# Side-chain swaps in a nanobody against a probable Fe(2+)-trafficking protein

The target is a small, largely helical protein annotated as a probable Fe(2+)-trafficking protein. The binder is a nanobody (VHH) of 119 residues, with three recognition loops, CDR1 to CDR3.

Target sequence: MARTVQCIKLGKEAEGLDFPPYPGELGKRIFENVSKEAWAGWLKHQTMLVNENRLNLADARARQYLARQMEQHFFGGGADAAAGYVPPSA

Starting nanobody: EVQLVESGGGLVQPGGSLRLSCAASGFILLLYIMSWVRQAPGKGLEWIGRIYMYGGTDYNPSLQSLVTISRDNSKNTLYLQMNSLRAEDTATYYCARNDPTSESGYDYWGQGTTVTVSS

Co-folded model of the target and the binder:
């Protein structure tokens, strides 16, 4: 049976990744908090960012940009929303 | 279509070095986690290691002193450098694309390239 995580993007328990998909603290956070389904969503978004910004992935700065975008995608808006963002009142 | 094509295999002397290549097409190699896997005669598959987006690597502990995984962004090509080769390193070597959302953990495999270590 695959491991499960409380997926921060789906808002529910879901099948987690088999291994950290990125090194360092960001990779650890993703491994602990992001499901396989949510990771697939990021991969599609990453491809869009590469194409729209014409990123040169041989350039370490382009990869660093993508790492920042990945962190914001999973944790910047969503995680911070739980801590400091207040949705508009109905 | 996704394709992975290994090359660079052949006969090498014990103690020698060899670099294998895995040419990828149909996807941007650098956006995926890639692994090298080998199968020695009479044995099952043995995972060698993997490379992440920015070039971080993770290796089978029994092989880590002998191998290095790298990639060339301009050629969309993955490499496996092998050093201090021994007869027991004789095997067919495969590159494979990891897919942490796939039930099997991998979604595409190359056909393999054969390395023979013999004097």
């Amino acid at each position: 049976m695959a491991r499960t995580v409380q997926c921060i993007k789906l808002g529910k328990e879901a099948e987690g990744l088999d291994f950290p998909p990125y090194p360092g603290e960001l990779g650890k956070r993703i491994f602990e908090n992001v499901s396989k389904e949510a990771w697939a969503g990021w991969l599609k978004h990453q491809t869009m960012l590469v194409n729209e910004n014409r990123l040169n992935l041989a350039d370490a700065r382009a990869r660093q940009y993508l790492a920042r975008q990945m962190e914001q995608h999973f944790f910047g808006g969503g995680a911070d929303a739980a801590a400091g963002y207040v949705p508009p009142s109905a | 279509e996704v394709q992975l094509v290994e090359s660079g295999g052949g006969l090498v002397q014990p103690g020698g070095s060899l670099r294998l290549s895995c040419a990828a097409s149909g996807f941007i190699l650098l956006l995926y986690i890639m692994s090298w896997v080998r199968q020695a005669p009479g044995k099952g598959l043995e995972w060698i290691g993997r490379i992440y987006m920015y070039g971080g690597t993770d290796y089978n502990p029994s092989l880590q002193s002998l191998v290095t995984i790298s990639r060339d962004n301009s050629k969309n090509t993955l490499y496996l450098q092998m050093n201090s080769l021994r007869a027991e390193d004789t095997a067919t070597y495969y590159c494979a694309r990891n897919d942490p959302t796939s039930e099997s953990g991998y979604d595409y495999w190359g056909q393999g390239t054969t390395v023979t270590v013999s004097s």

Residues are numbered sequentially along each chain, without an antibody numbering scheme. The target's site combines loops and helices. A loop from Leu17 to Pro23 presents the acidic Asp18 and a run of rings: Phe19, Pro20, Pro21, Tyr22 and Pro23. Beside it, a helical stretch supplies Lys36, Trp39, Ala40, Trp42, Leu43, Gln46, Thr47 and Val50. Loop residues Leu57 and Ala58 and helical residues Arg63, Leu66, Ala67 and Met70 complete the surface.

Nothing here is measured in a laboratory: the structures are predictions, and each effect is judged by how a model scores the interface. Every candidate carries one or more script-chosen swaps and is compared with the baseline, the best design up to that point.

## Y52W

Replacing the nanobody's Tyr52 with tryptophan improves predicted binding. Both residues lie against the target's Pro21, Tyr22 and Pro23. Proline rings stack well on aromatic faces, and the broader indole plausibly covers them better. Elsewhere, the backbone of binder Glu103 gains a hydrogen bond to target Asp18, while binder Leu31 and Asn98 lose touch with target Leu57 and Phe19, respectively. Trp52 joins the baseline.

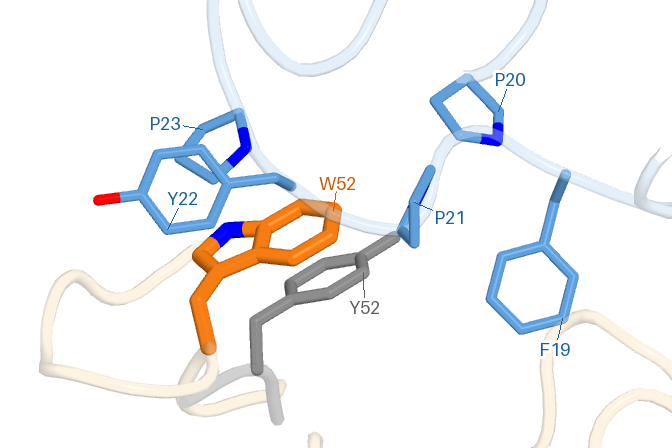
Y52W beside the target's Phe19 to Pro23, with the old side chain in gray, the new one in orange and target residues in blue. Each close-up shows one of several predicted models, with close polar atoms joined by dashes; some don't hold up in repeat predictions, and the text doesn't count them.

## Y54L, P100A and E103I

With Y54L, P100A and E103I together, predicted binding is sharply reduced, and the model cannot place the nanobody reliably. In the baseline, Tyr54 rests among the target's Tyr22, Leu66, Ala67 and Met70 and hydrogen-bonds to Trp42 and Gln46. Binder Pro100 meets target Leu17, Phe19, Pro21 and Trp39, and both it and Glu103 bond to target Asp18 through their backbones. Leucine cannot supply the tyrosine's polar bonds, but any of these swaps could contribute to the loss.

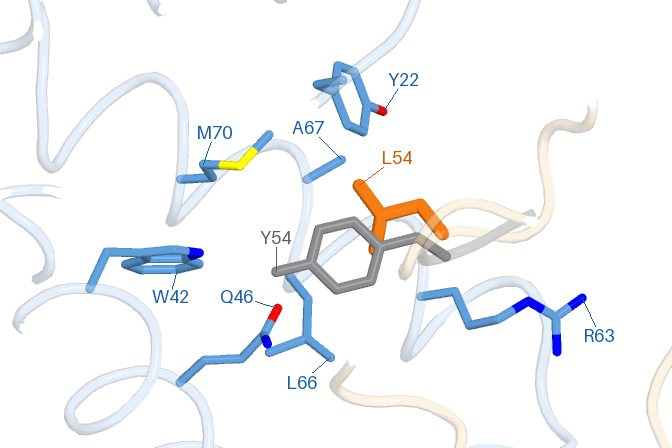
Y54L among target residues Tyr22, Trp42, Gln46, Leu66 and Met70.

## P100F

On its own, P100F is far inferior by the score. The baseline's proline fits between the target's Leu17, Phe19, Pro21 and Trp39, with its main chain hydrogen-bonded to that of Asp18. Phenylalanine adds bulk and removes the ring that restrains the CDR3 backbone. Either change might matter, and the candidate yields no dependable structure to distinguish them.

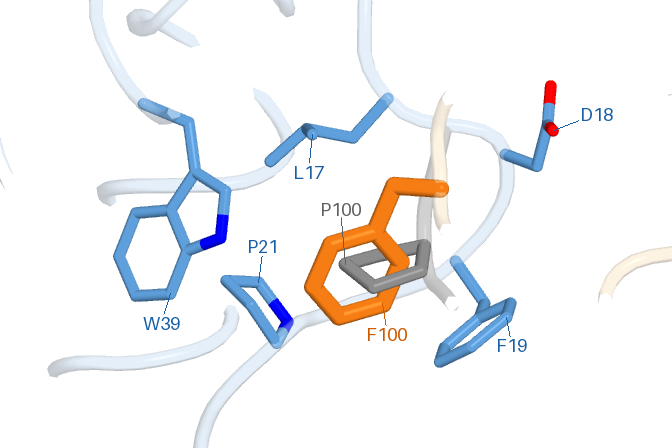
P100F with the target's Leu17, Asp18, Phe19, Pro21 and Trp39.

## M53F

The CDR2 swap M53F greatly reduces predicted binding. Binder Met53 lies against the target's Tyr22 and Trp39, whereas the phenylalanine version has no well-defined docking position. Methionine is flexible, and its sulfur interacts well with aromatic rings. A rigid phenyl group may be unable to follow the same contour, although it too is hydrophobic.

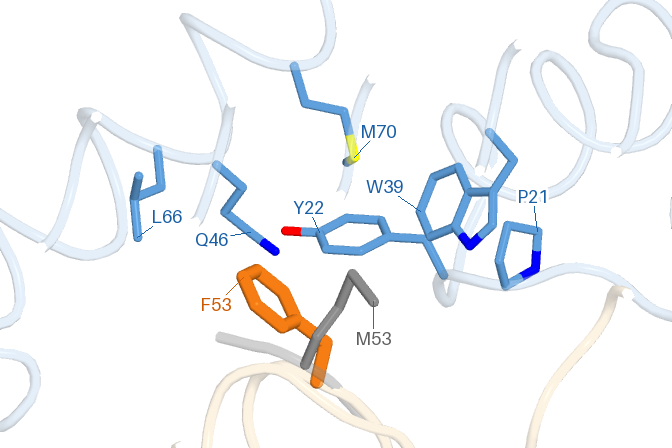
M53F near target residues Pro21, Tyr22, Trp39 and Met70.

## L30I, P100L and T101Y

A candidate combining L30I, P100L and T101Y is much inferior by the score, and its placement is uncertain. Before the swaps, binder Leu30 touches target Leu57 and Arg63, while binder Thr101 leans on target Lys36 and bonds to it through the backbone. Losing the nanobody's Pro100 is a reasonable suspect, given P100F, but its effect cannot be separated from the others.

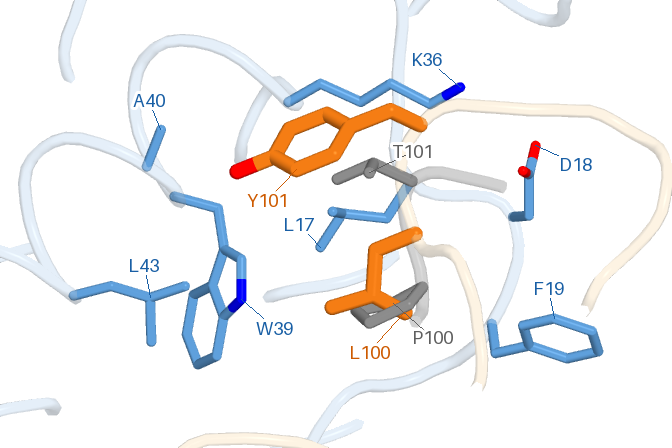
P100L and T101Y beside the target's Leu17, Asp18, Phe19, Lys36 and Trp39.

## S102H

Predicted binding is essentially unchanged by S102H. The backbone of binder Ser102 hydrogen-bonds to target Asp18. Histidine only grazes that residue, and the neighboring bond from binder Glu103 disappears as well. The contacts do not explain why these losses cost so little. The baseline keeps its serine.

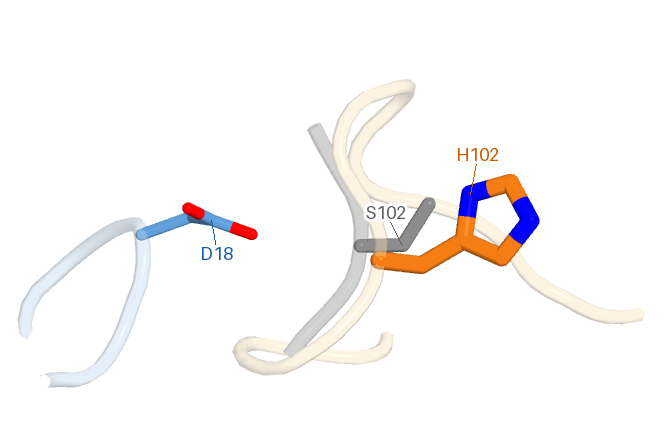
S102H next to the target's Asp18.

## I33Y, W52M and P100V

Swapping in I33Y, W52M and P100V reduces predicted binding severely. All three original binder residues touch the target's Pro21, so the candidate alters that ring's surroundings from every CDR at once. It enlarges one side chain, removes an aromatic face and frees a constrained backbone. No credible complex emerges, and no single swap can be blamed.

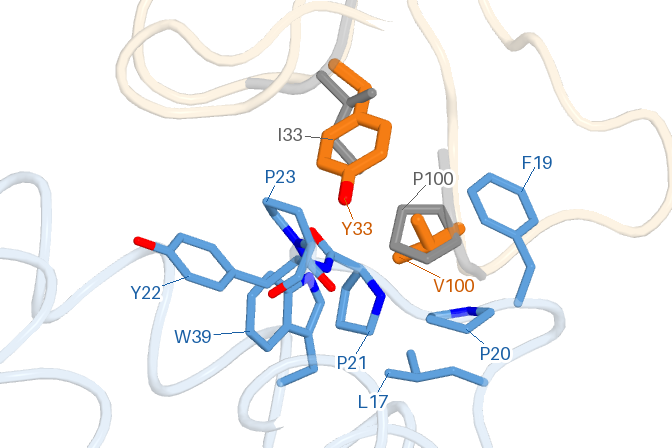
P100V and I33Y around target residues Leu17, Phe19, Pro21, Tyr22 and Trp39.

## W52D

With W52D, the nanobody is far inferior by the score. Its Trp52 covers the target's Pro21, Tyr22 and Pro23, but the aspartate variant finds no settled position. A short, charged side chain offers little surface to these rings and is costly to withdraw from water, which probably accounts for the result.

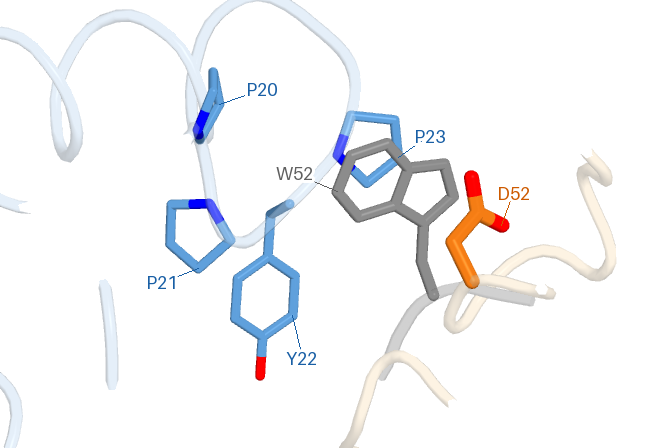
W52D alongside the target's Pro20, Pro21, Tyr22 and Pro23.

## P100I

Predicted binding is strongly reduced by P100I. Isoleucine nevertheless keeps the proline's packing against target Leu17, Phe19, Pro21 and Trp39, along with the main-chain bond to Asp18. What disappears is the backbone bond from binder Glu103 to that aspartate. S102H loses the same bond without penalty, so the contacts alone are a poor explanation. Proline's compact shape or its restraint of CDR3 may be what counts.

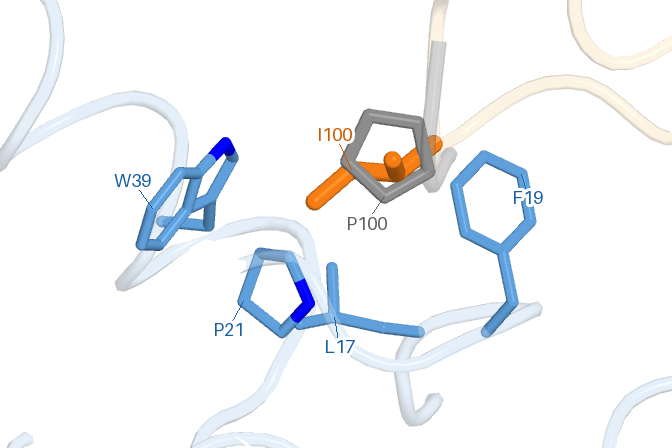
P100I amid target residues Leu17, Phe19, Pro21 and Trp39.

## Y54M

The single swap Y54M leaves predicted binding greatly reduced, with no trustworthy model of the complex. Binder Tyr54 combines nonpolar contact with the target's Tyr22, Leu66, Ala67 and Met70 and hydrogen bonding to Trp42 and Gln46. Methionine has neither the flat ring nor the hydroxyl, which suggests that hydrophobicity alone does not satisfy this pocket.

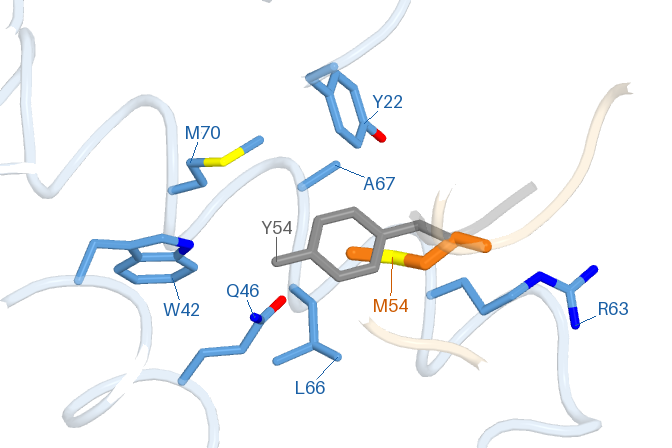
Y54M with the target's Tyr22, Trp42, Gln46, Leu66, Ala67 and Met70.

## M53F, D99W and S102H

Together, M53F, D99W and S102H are far inferior by the score, and the binding geometry is unresolved. Binder Asp99 only brushes target Phe19 in the baseline, and the effect of tryptophan there is not isolated. Since S102H alone is neutral and M53F alone is very damaging, disturbing the methionine's fit against target Tyr22 and Trp39 could be explanation enough.

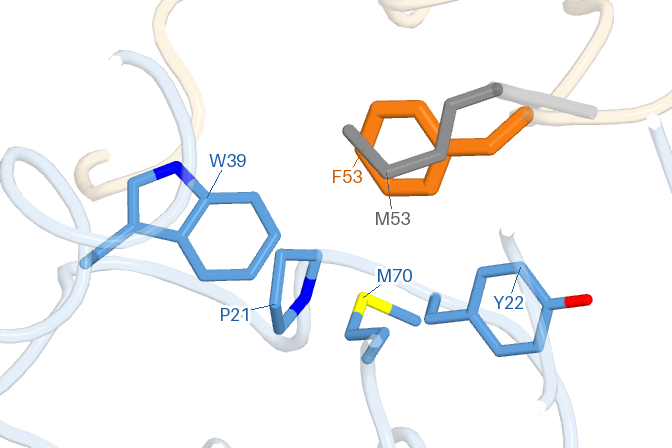
M53F, laid onto the earlier design's pose, with target Pro21, Tyr22, Trp39 and Met70.

## S102R

The CDR3 swap S102R is superior by the score. Like serine, arginine hydrogen-bonds to the target's Asp18 through its backbone, so no new contact explains the gain. A positive charge near the aspartate could provide some attraction, though no salt bridge is seen. The baseline now carries Trp52 and Arg102.

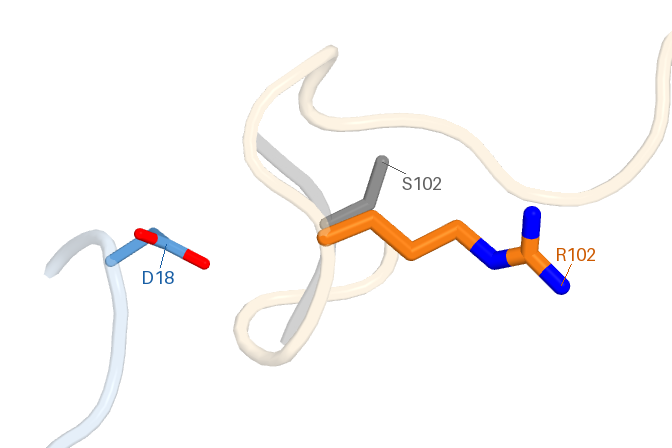
S102R beside target residue Asp18.

## W52L

Introducing W52L reduces predicted binding by a wide margin. The tryptophan's contact with target Pro21, Tyr22 and Pro23 gives way to a complex the model cannot define. Leucine is nonpolar yet fares badly, as aspartate does, so the common problem is probably the missing aromatic face.

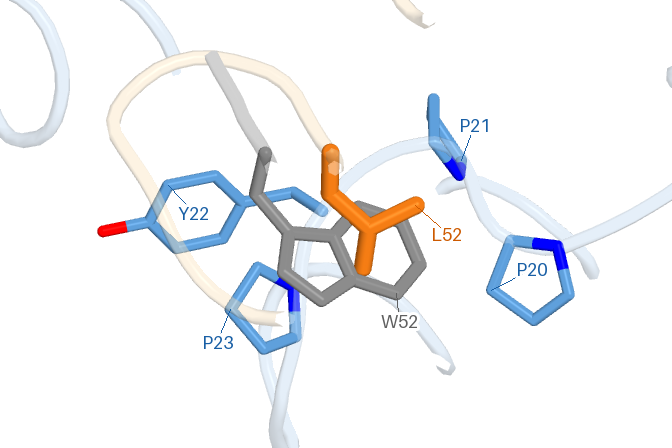
W52L next to the target's Pro20 to Pro23.

## W52Y

Returning to tyrosine with W52Y is inferior by the score, though without the steep drop seen for leucine or aspartate. Tyrosine touches the same target residues as tryptophan: Pro21, Tyr22 and Pro23. The ordering agrees with the first candidate and suggests that an aromatic ring sustains this contact, while a larger one serves it better. Trp52 stays.

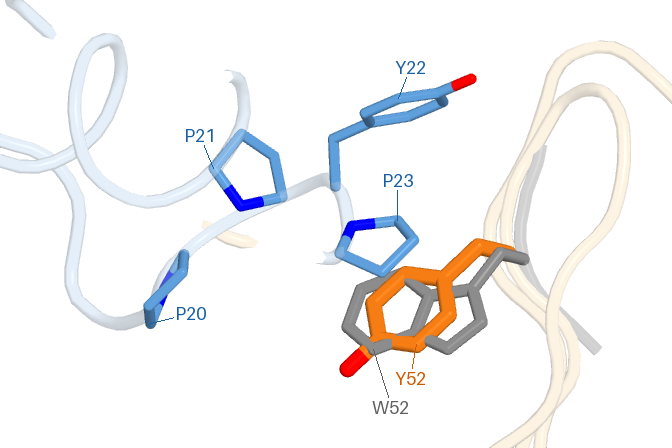
W52Y with target residues Pro20, Pro21, Tyr22 and Pro23.

## Y54Q, T101W and R102N

Predicted binding is heavily reduced when Y54Q, T101W and R102N are combined, and no reliable arrangement is found. The swaps remove the tyrosine ring from its pocket by target Trp42 and Gln46, add bulk beside target Lys36, and withdraw the positive charge near target Asp18. Y54M makes the first a likely contributor, but the individual shares are unknown.

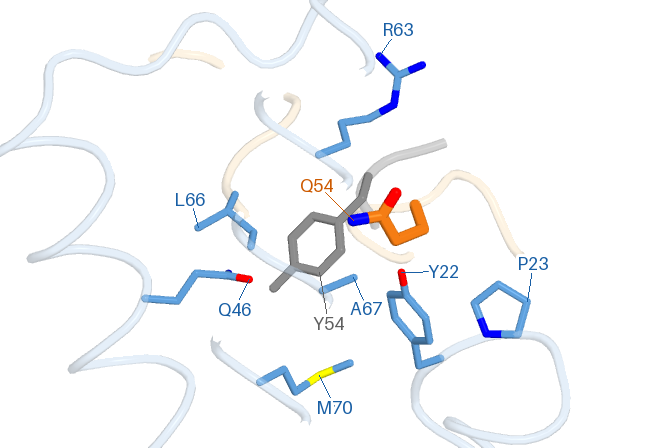
Y54Q among the target's Tyr22, Gln46, Arg63, Leu66 and Met70.

## L29V, Y32R and T101H

With L29V, Y32R and T101H together, predicted binding is improved. Binder position 29 has no persistent target contact before or after, and position 32 only skims target Leu43 in either form.

More changes at position 101. Histidine retains threonine's packing and backbone bond with target Lys36, adds a side-chain hydrogen bond to the lysine's backbone, and reaches target Trp39 and Ala40. Meanwhile, binder Ile28 gains contact with target Leu57, and binder Pro100 loses contact with Trp39. A small ring that can both pack and hydrogen-bond makes His101 a plausible source of the gain, although no candidate tests it alone. All three swaps enter the baseline.

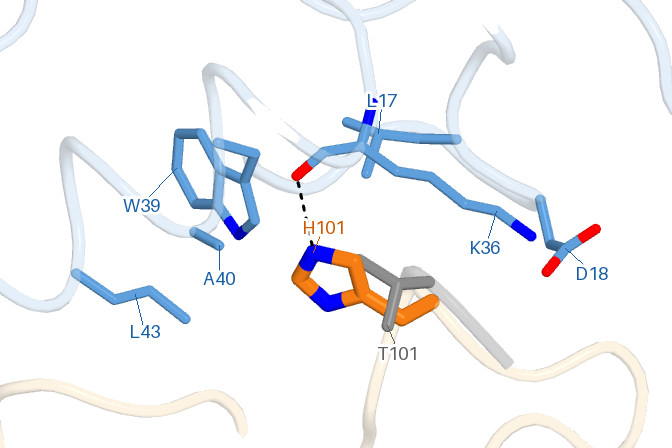
T101H near target residues Lys36, Trp39, Ala40 and Leu43.

## I33W

The CDR1 swap I33W is much inferior by the score. Isoleucine touches the target's Pro21, and tryptophan extends that contact to Phe19, but binder His101 no longer reaches target Ala40. The bulky indole may nudge the partners out of their close fit. Touching more of the target locally need not benefit the whole interface.

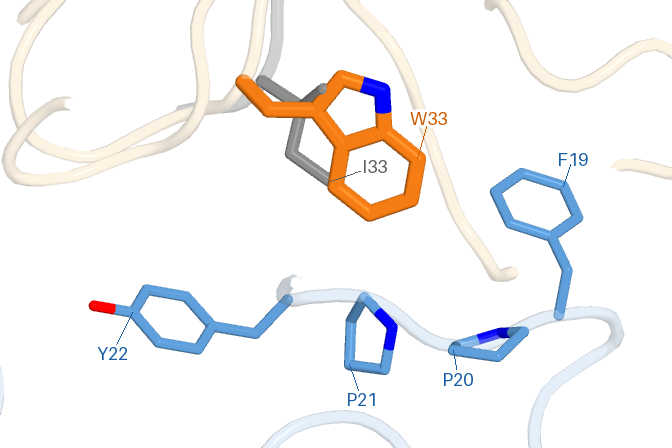
I33W beside the target's Phe19, Pro20, Pro21 and Tyr22.

## P100M

P100M brings a large reduction in predicted binding. Methionine keeps contact with target Leu17, Phe19 and Pro21 and also reaches Trp39. However, the main-chain bond to target Asp18 is lost, as is the packing of binder His101 against Trp39. As with phenylalanine and isoleucine, added nonpolar surface seems unable to replace the loop shape that proline supports.

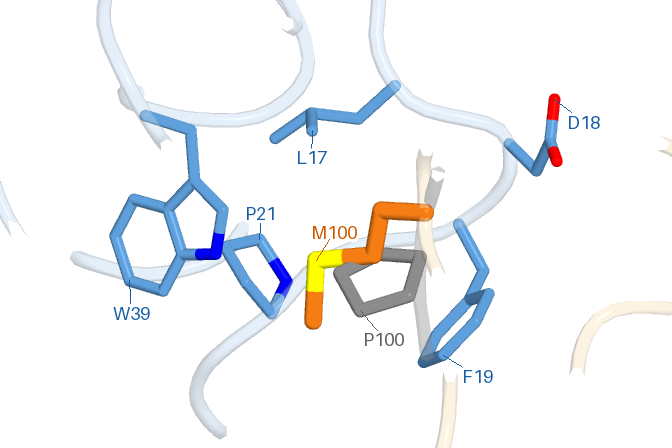
P100M with target residues Leu17, Asp18, Phe19, Pro21 and Trp39.

## R32G, Y54F and D99E

The candidate bearing R32G, Y54F and D99E is far inferior by the score and cannot be positioned with confidence. Binder Arg32 and Asp99 make only glancing contact with target Leu43 and Phe19, respectively. Phenylalanine keeps the ring of binder Tyr54 but lacks the hydroxyl for bonding to target Trp42 and Gln46. That loss is a plausible cause, although glycine could also loosen CDR1 and glutamate could disturb CDR3. The baseline stands.

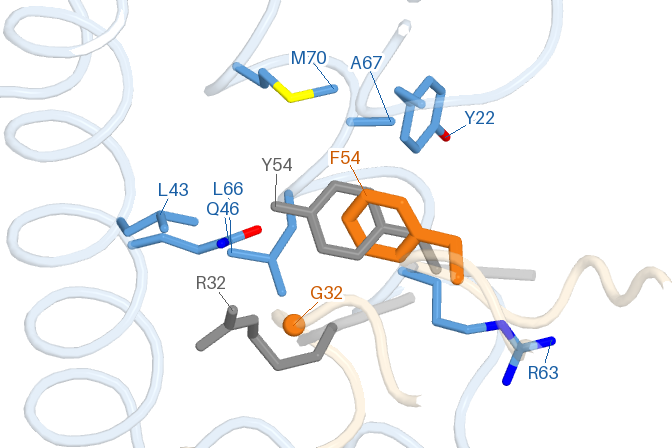
Y54F and R32G with the target's Tyr22, Leu43, Gln46, Leu66 and Met70.

## The design with L29V, Y32R, Y52W, T101H and S102R

The best design of the series carries these five swaps. It is far superior to the start by the score, and its interface is predicted with confidence.

Final nanobody: EVQLVESGGGLVQPGGSLRLSCAASGFIVLLRIMSWVRQAPGKGLEWIGRIWMYGGTDYNPSLQSLVTISRDNSKNTLYLQMNSLRAEDTATYYCARNDPHRESGYDYWGQGTTVTVSS

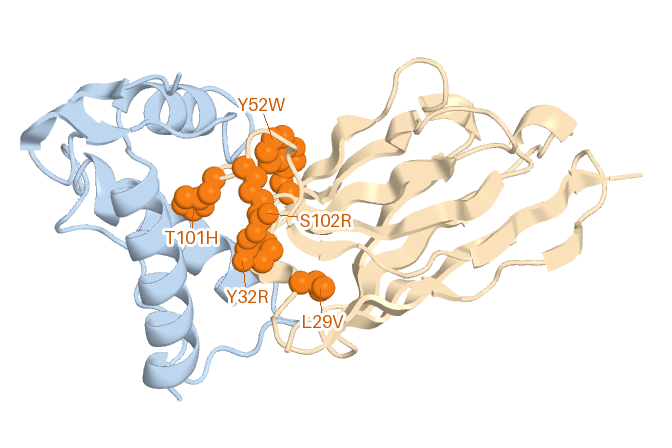
The whole final complex, with the target in pale blue, the binder in pale orange and side chains that differ from the start as orange spheres.

## What this target asks of a binder

The predictions favor an interface carried by CDR2 and CDR3. Binder position 52 does best with a broad aromatic face against the target's Pro21 to Pro23, tryptophan ranking above tyrosine. At 53, flexible methionine is preferred to phenylalanine beside target Tyr22 and Trp39. At 54, tyrosine offers both a ring for the nonpolar pocket and a hydroxyl for target Trp42 and Gln46.

In CDR3, the predictions favor proline at 100, in a stretch whose backbone hydrogen-bonds to target Asp18, and arginine at 102 near that same acid. Histidine at 101 appears to suit target Lys36, Trp39 and Ala40, though its support comes from a combined swap. Around this core, binder Ile33 touches target Pro21, and binder Leu31 meets target Gln46 and Val50. The nanobody's Ile28, Leu30 and framework Asn73 gather at target Leu57.

The changes to avoid, by these predictions, are a nonaromatic residue at 52, phenylalanine at 53, loss of the tyrosine at 54 or the proline at 100, and a bulky ring at 33. At these positions, the particular shape and bonding of a side chain appear to matter more than its size or hydrophobicity alone.